User: The target is a conserved virulence factor B-like winged helix domain-containing protein from Hymenobacter.

Target sequence: MAQPAPGQRVTVYVYLDETTDRIVATAKWDRFLSEEPFPGQAGDEVKLFIAAETDLGYSAIVNGTHQGLLYYNEVFKPLRLGDTPTGYVRQVRPDGKLDISLQKLGYAEALDAAQVILDALRKANGSLPLSDKSEADDIYRRLGMSKKVFKKALGSLYKQGLVQLLPEQTRLVEGK

Starting nanobody, numbered sequentially: EVQLVESGGGLVQAGGSLRLSCVASGITLRNDILAWYRQPPGNERDWVATIQDGITYYADSVKGRFTVSRDNAKNTLYLQMNSLEPEDTATYYCWDGKYNIWGQGTLVTVSS

Here is the predicted structure of the unmutated complex.
Amino acid sequence: MAQPAPGQRVTVYVYLDETTDRIVATAKWDRFLSEEPFPGQAGDEVKLFIAAETDLGYSAIVNGTHQGLLYYNEVFKPLRLGDTPTGYVRQVRPDGKLDISLQKLGYAEALDAAQVILDALRKANGSLPLSDKSEADDIYRRLGMSKKVFKKALGSLYKQGLVQLLPEQTRLVEGK
Amino acid sequence: EVQLVESGGGLVQAGGSLRLSCVASGITLRNDILAWYRQPPGNERDWVATIQDGITYYADSVKGRFTVSRDNAKNTLYLQMNSLEPEDTATYYCWDGKYNIWGQGTLVTVSS
């Protein structure tokens, strides 16, 4: 990284340089992450540290061990360097880096979202206070998915006869 | 041979405390990325905490209750677990992220 300008926020790694016995700060924090395979998998809930902005999105430290990329088009709220949001692994790339999202499930994973909705219904004795008219924040807080993913998954469950859609709630069809 | 060996697990009542140790042999833990994971019965393993030098990270479920630390002179990684809850019941593993080495695990059971 080139030298930062005054007032520019940068993430640094602070360590003791054993050759010089001096405390050193470096913006090359990625050199201090693990180069081994990520011990988790797609779908895992992870803790993010937002370490840098790049052309494609935020570069983040995942669980303090690995680097991940959170694309700008997957961010639904403002983020700042140093923020520590909860996120989810979308995929482990072949190069060992991670694609990350703030959403529990992505749009393309509607089938997995359907199972999340069913599991939530079963835990709630067959009824959730969510519908296709629910606010996105409520859906995310309860289920960890976007409203777009929720509506697609809900529609699939309805077509399969697994749920009833009511104005202010969703109910599991009995015997399902 | 290179080994990580966890100890300090056991049965504890809810609200209690335990300190887990992970002793390394055949390698030096000095500045390695080290982490604790746990595997609840019948579930996938979950990340708990990471330490590298003095920088620590915690899963939301344990933040404020657990503290990860290291003693380089003893080549040992620690996990201090306070205010234990039944949901903390699991086999706890240490992981060295420089060499991708796991310990064999130590069982923690938290009774209600």

Model: All structures and outcomes here are computed, and no experiment backs what is said about binding.

User: The first mutant has Ile33Val, Trp95Tyr and Tyr99Arg. On the target, Ile33 touches Leu33, Ser34 and Thr65; Trp95 touches Pro39, Thr65 and His66; Tyr99 grazes Glu36. Is predicted binding better or worse?

Model: Far worse, with no reliable pose. Shrinking two packing side chains may loosen the fit, but no single edit can be blamed.

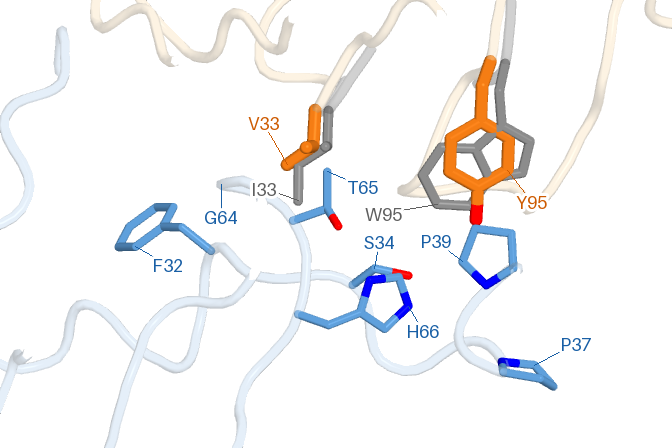
Ile33Val and Trp95Tyr near target Ser34, Pro39 and Thr65, with old side chains gray, new ones orange and target residues blue. Dashes in these pictures mark polar contacts in a single prediction; a bond that most other predictions lack is treated as absent in the text.

User: Do Ile33Met, Tyr58Trp and Asn100Asp leave predicted affinity intact? Tyr58 brushes target Lys47, and Asn100 rests against target Glu36.

Model: No, it drops sharply, and the placement is uncertain. Asp100 might repel Glu36, though the other edits could contribute.

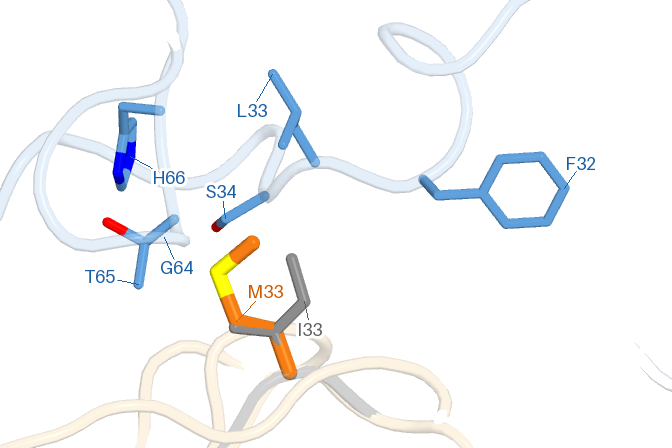
Ile33Met near target Leu33, Ser34 and Thr65.

User: Is modelled binding lower or higher with only Asn100His, at that Glu36 contact?

Model: Much lower. No dependable pose emerges, but the ring may be too bulky for this spot.

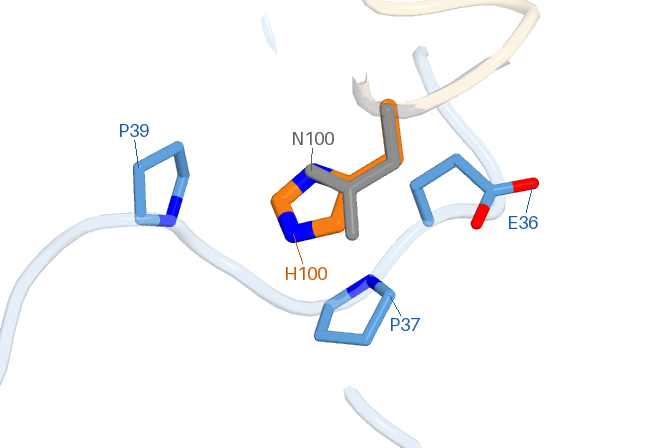
Asn100His near target Glu36, Pro37 and Pro39.

User: What is expected from Gly54Thr with Tyr57Phe? Gly54 has no stable contact, while Tyr57 lies against target Ile61, Asn63 and Gly64.

Model: Better binding, making this the baseline. Thr54 remains uninvolved, and Phe57 keeps Asn63 and Gly64, where a hydroxyl may be unnecessary. Binder Gly42 and Glu44 gain hydrogen bonds to target Lys147, while binder Asp53 loses one to target Tyr13. Neither edit can be credited separately.

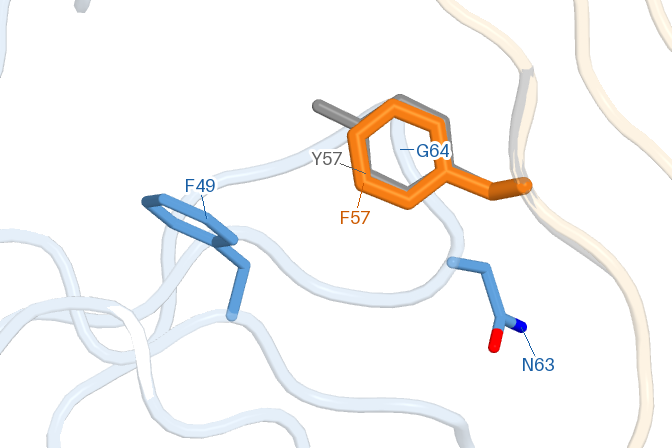
Tyr57Phe near target Phe49, Asn63 and Gly64.

User: Does predicted affinity survive Trp95Thr, which replaces the ring against target Pro39, Thr65 and His66?

Model: No, it falls steeply, leaving no trustworthy pose. Threonine probably cannot span the surface that tryptophan covers.

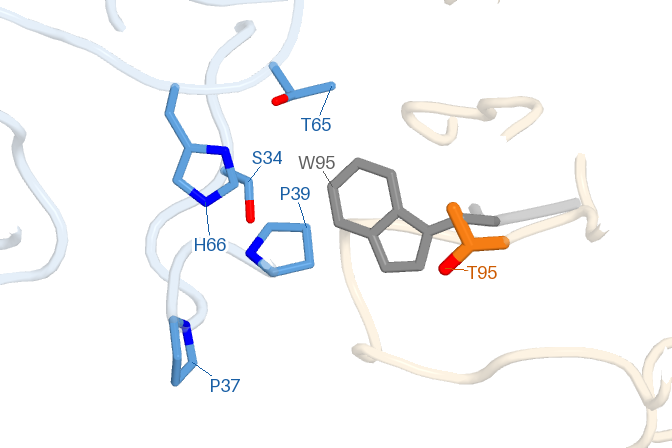
Trp95Thr near target Pro39, Thr65 and His66.

User: Gln52 touches target Tyr13 and Phe32, hydrogen bonding to the latter's backbone. Is computed binding lower or higher after Gln52Leu?

Model: Higher, so the edit joins the baseline. Leu52 keeps only Phe32, and binder Trp47 gains a hydrogen bond to target Asn63's backbone. Nonpolar packing against Phe32 seems to outweigh several losses, including binder Arg30's salt bridge to target Glu18.

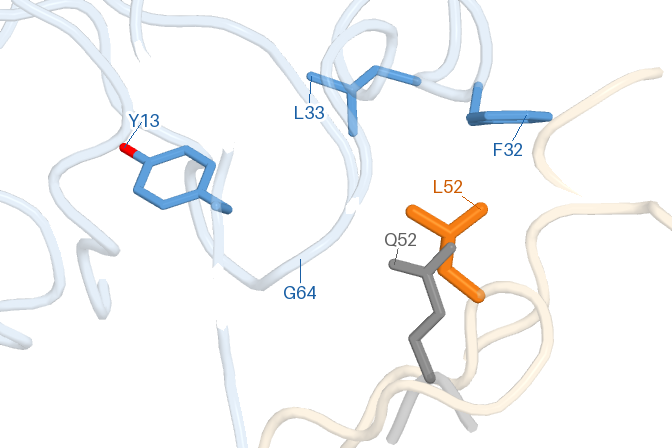
Gln52Leu near target Tyr13, Phe32 and Leu33.

User: Would the model bind better or worse with Ile33Leu, Leu52Lys and Gly97Thr? Ile33 and Gly97 both meet target Ser34, the glycine through a backbone hydrogen bond, and Leu52 touches Phe32.

Model: Much worse. Binder Leu33 loses Ser34, Thr97 loses the hydrogen bond, and Lys52 lies against target Trp29 and Phe32. Weakening the hold on Ser34 and putting charge beside aromatic rings could both hurt.

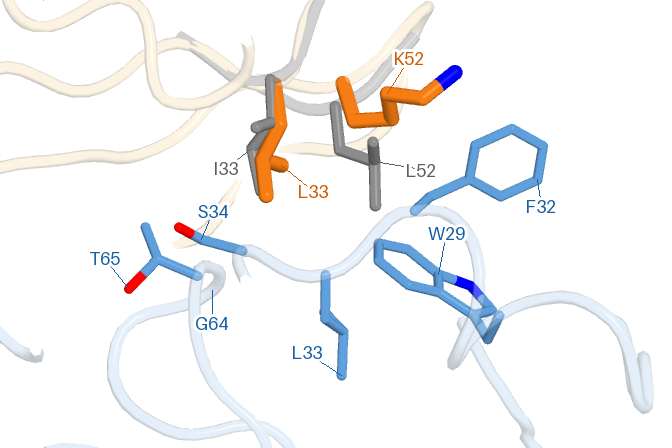
Ile33Leu and Leu52Lys near target Trp29, Phe32 and Ser34.

User: Is predicted affinity preserved with Thr54His and Trp95Leu? Thr54 has no lasting partner, and Trp95 covers the target's Pro39 patch.

Model: No, it plunges, and no convincing pose forms. Given Trp95Thr, losing the large ring is the likelier cause.

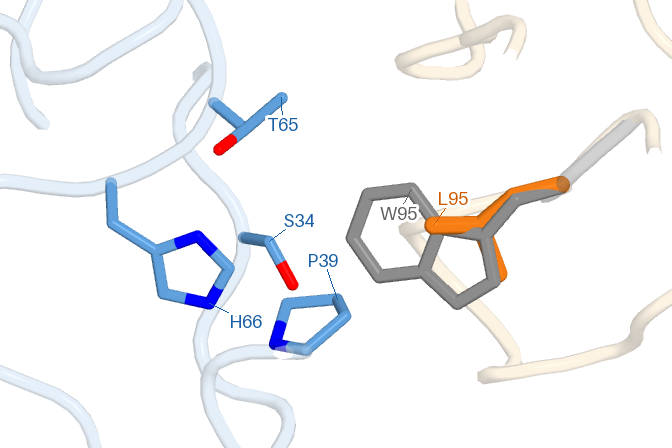
Trp95Leu near target Pro39, Thr65 and His66.

User: Do Gly97Ala and Asn100Gly, at the contacts with target Ser34 and Glu36, lower or raise expected binding?

Model: Neither; it is essentially the same, and the baseline stays. Ala97 keeps the backbone bond, Gly100 only skims Glu36, and binder Leu52 loses target Phe32. The asparagine seems dispensable, although opposing effects could cancel.

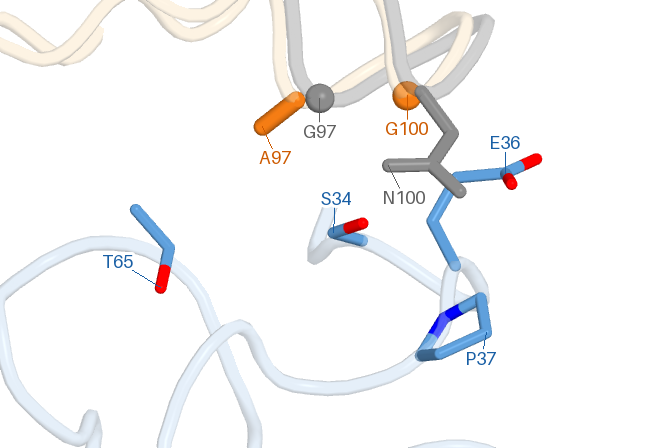
Gly97Ala and Asn100Gly near target Ser34, Glu36 and Thr65.

User: Phe57 now touches target Phe49 and Gly64, with Tyr99 and Asn100 beside Glu36. How do Phe57Tyr, Tyr99Ile and Asn100Thr fare in the prediction?

Model: Worse, and the pose shifts. Thr100 gains a hydrogen bond to Glu36, but Tyr57 trades Phe49 for Asn63. Lost aromatic packing may matter more than the added bond.

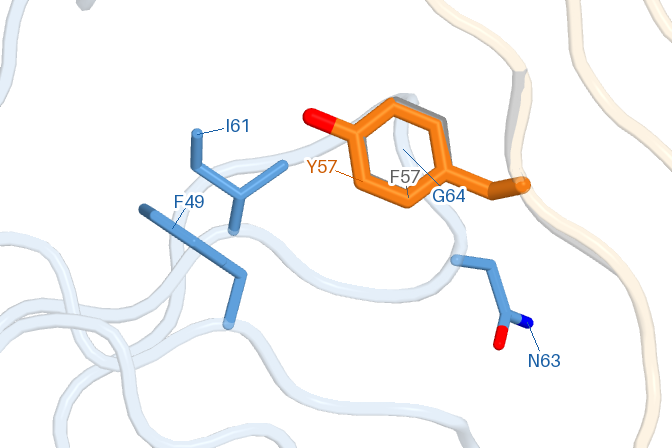
Phe57Tyr near target Phe49, Asn63 and Gly64.

User: Tyr99 hardly reaches target Glu36. Does Tyr99Asp alone leave modelled affinity intact?

Model: Yes, and the baseline is unchanged. Asp99 is just as peripheral, which probably explains why its charge is tolerated.

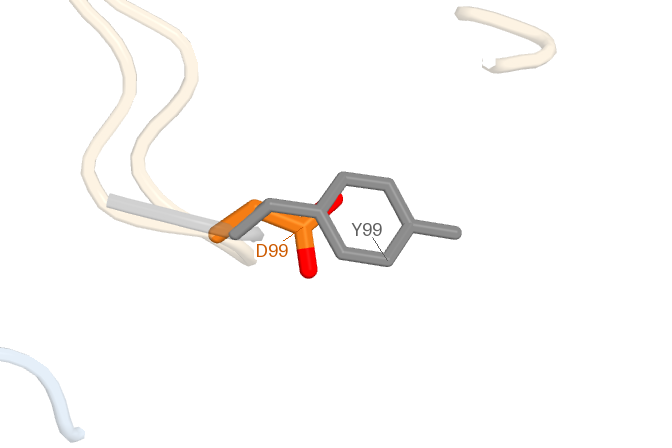
Tyr99Asp, with no target residue close enough to draw.

User: Is computed binding lower or higher after Phe57Ser, Gly97Lys and Tyr99Phe? The old residues meet target Phe49 and Gly64, Ser34 and, faintly, Glu36, respectively.

Model: Far lower, without a credible pose. Serine removes a packing ring and lysine may crowd Ser34, so either could be responsible.

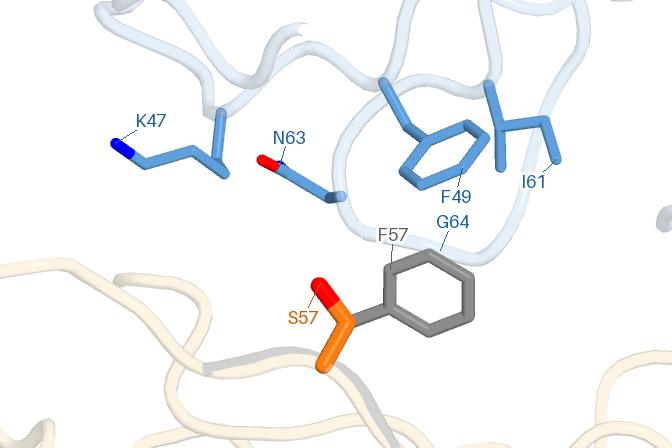
Phe57Ser near target Phe49, Ile61 and Gly64.

User: Would Gly97Ala alone, at the backbone bond to target Ser34, be predicted to bind better or worse?

Model: Worse. The bond persists and Ala97 adds packing against target Thr65, so the contacts don't explain it. Asn100Gly may have offset this cost earlier.

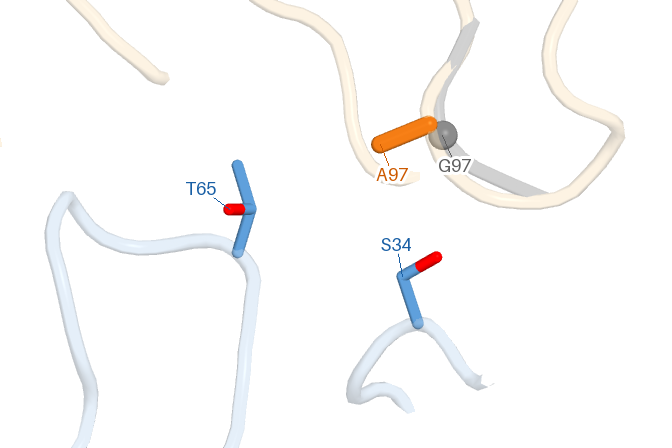
Gly97Ala near target Ser34 and Thr65.

User: Does expected affinity hold with Ala35Thr, Trp95Leu and Gly97Thr? On the target, Ala35 brushes Thr65, Trp95 covers Pro39, and Gly97 bonds to Ser34.

Model: No, it falls a long way, and the pose is unresolved. The last two edits each appeared in earlier poor mutants, so Ala35Thr can't be judged.

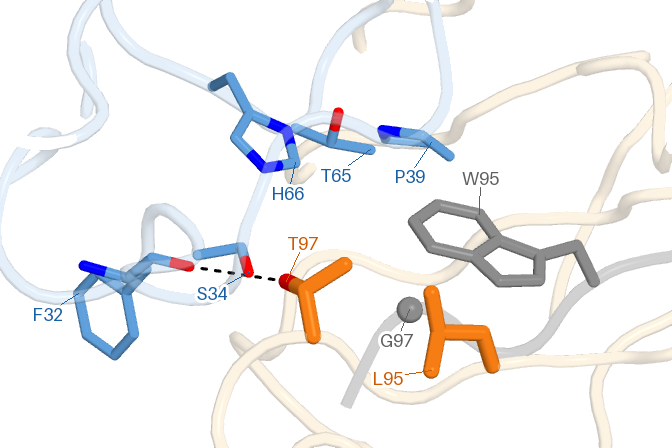
Gly97Thr and Trp95Leu near target Ser34, Pro39 and His66.

User: Trp95Asp, Gly97Lys and Asn100Arg put charges at the contacts with target Pro39, Ser34 and Glu36. Is predicted binding lower or higher?

Model: Much lower, with no settled pose. Arginine could in principle pair with Glu36, but that probably cannot make up for the missing tryptophan.

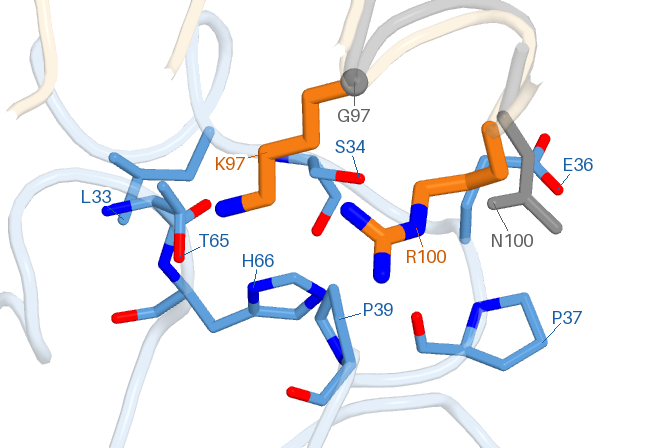
Asn100Arg and Gly97Lys near target Ser34, Glu36 and Pro39.

User: Is modelled binding better or worse with Ile33Ala, Tyr99Asp and Asn100Gly? Ile33 touches target Leu33, Ser34 and Thr65, and the others sit by Glu36.

Model: Better, and all three enter the baseline. Ala33 keeps Thr65 and forms a backbone-to-backbone hydrogen bond with target Phe32. Binder Asn31 also gains Phe32, Leu52 adds target Leu33 and Ile61, and Asp99 and Gly100 merely graze Glu36. Alanine may allow a closer approach, though Gly100 could share the credit.

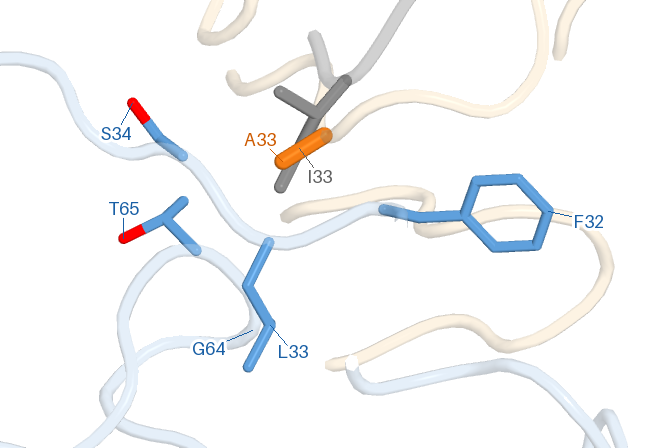
Ile33Ala near target Phe32, Leu33 and Thr65.

User: Do Thr50Ile, Leu52Tyr and Phe57Leu maintain predicted affinity? Thr50 hydrogen bonds to target Asn63's backbone, Leu52 touches Phe32, Leu33 and Ile61, and Phe57 touches Phe49, Ile61 and Gly64.

Model: No, it drops heavily, and the binder docks differently. Ile50 and Tyr52 reach target Trp29, and Tyr52 bonds to Phe32's backbone, but the Asn63 bond disappears and Leu57 has no stable contact. Those two anchors may set the orientation.

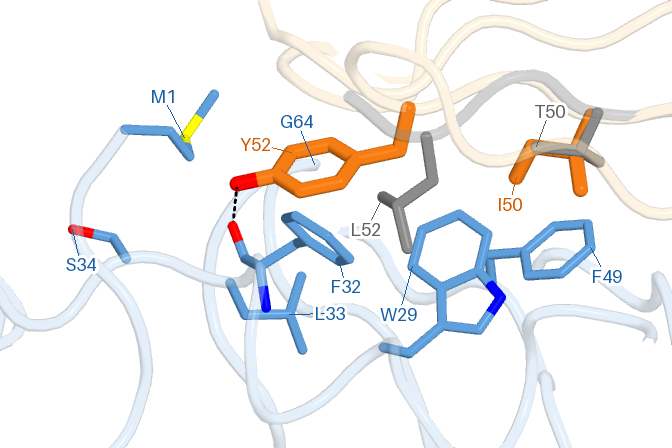
Leu52Tyr and Thr50Ile near target Trp29, Phe32 and Phe49.

User: Is computed binding lower or higher after Asn31Asp, Ala33Ile and Ile55Val? Asn31 and Ala33 meet target Phe32, and Ile55 touches target Ala25.

Model: Lower. Asp31 disengages, Val55 only brushes target Thr11, and Ile33 packs more widely but lacks the backbone bond. Leu52 also loses target Leu33 and Ile61. This fits a preference for alanine at 33 without isolating it.

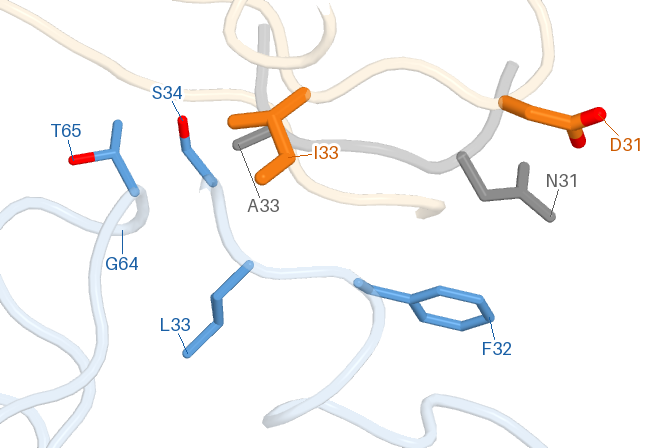
Ala33Ile and Asn31Asp near target Phe32, Leu33 and Thr65.

User: Which design is best overall?

Model: The baseline carrying Ile33Ala, Gln52Leu, Gly54Thr, Tyr57Phe, Tyr99Asp and Asn100Gly. It has a confidently modelled interface and is predicted to bind far better than the start.

Its sequence is: EVQLVESGGGLVQAGGSLRLSCVASGITLRNDALAWYRQPPGNERDWVATILDTITFYADSVKGRFTVSRDNAKNTLYLQMNSLEPEDTATYYCWDGKDGIWGQGTLVTVSS

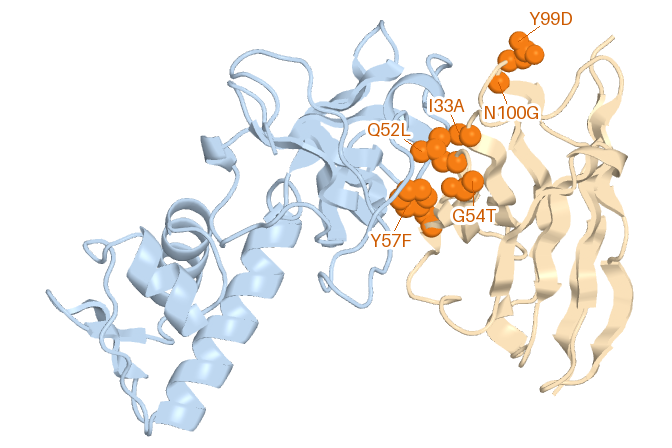
The whole final complex, with the target pale blue, the binder pale orange and side chains that differ from the start as orange spheres.

User: What does this target want from a binder?

Model: The predictions favor tryptophan at binder position 95, covering target Ser34, Pro39, Thr65 and His66, and glycine at 97 with its backbone bonded to Ser34. Leucine at 52 suits target Phe32, Leu33 and Ile61. With less certainty, they favor alanine at 33 beside Phe32 and phenylalanine at 57 against Phe49. Binder Thr50 and Trp47 hold target Asn63's backbone, Asp60 pairs with target Lys47, and Tyr37 and Trp102 also rest on Pro39.

Position 99 is permissive, and 100 accepts asparagine or glycine. Avoid shrinking Trp95, enlarging Gly97 or placing histidine at 100, and be wary of charge at 52 or losing the ring at 57.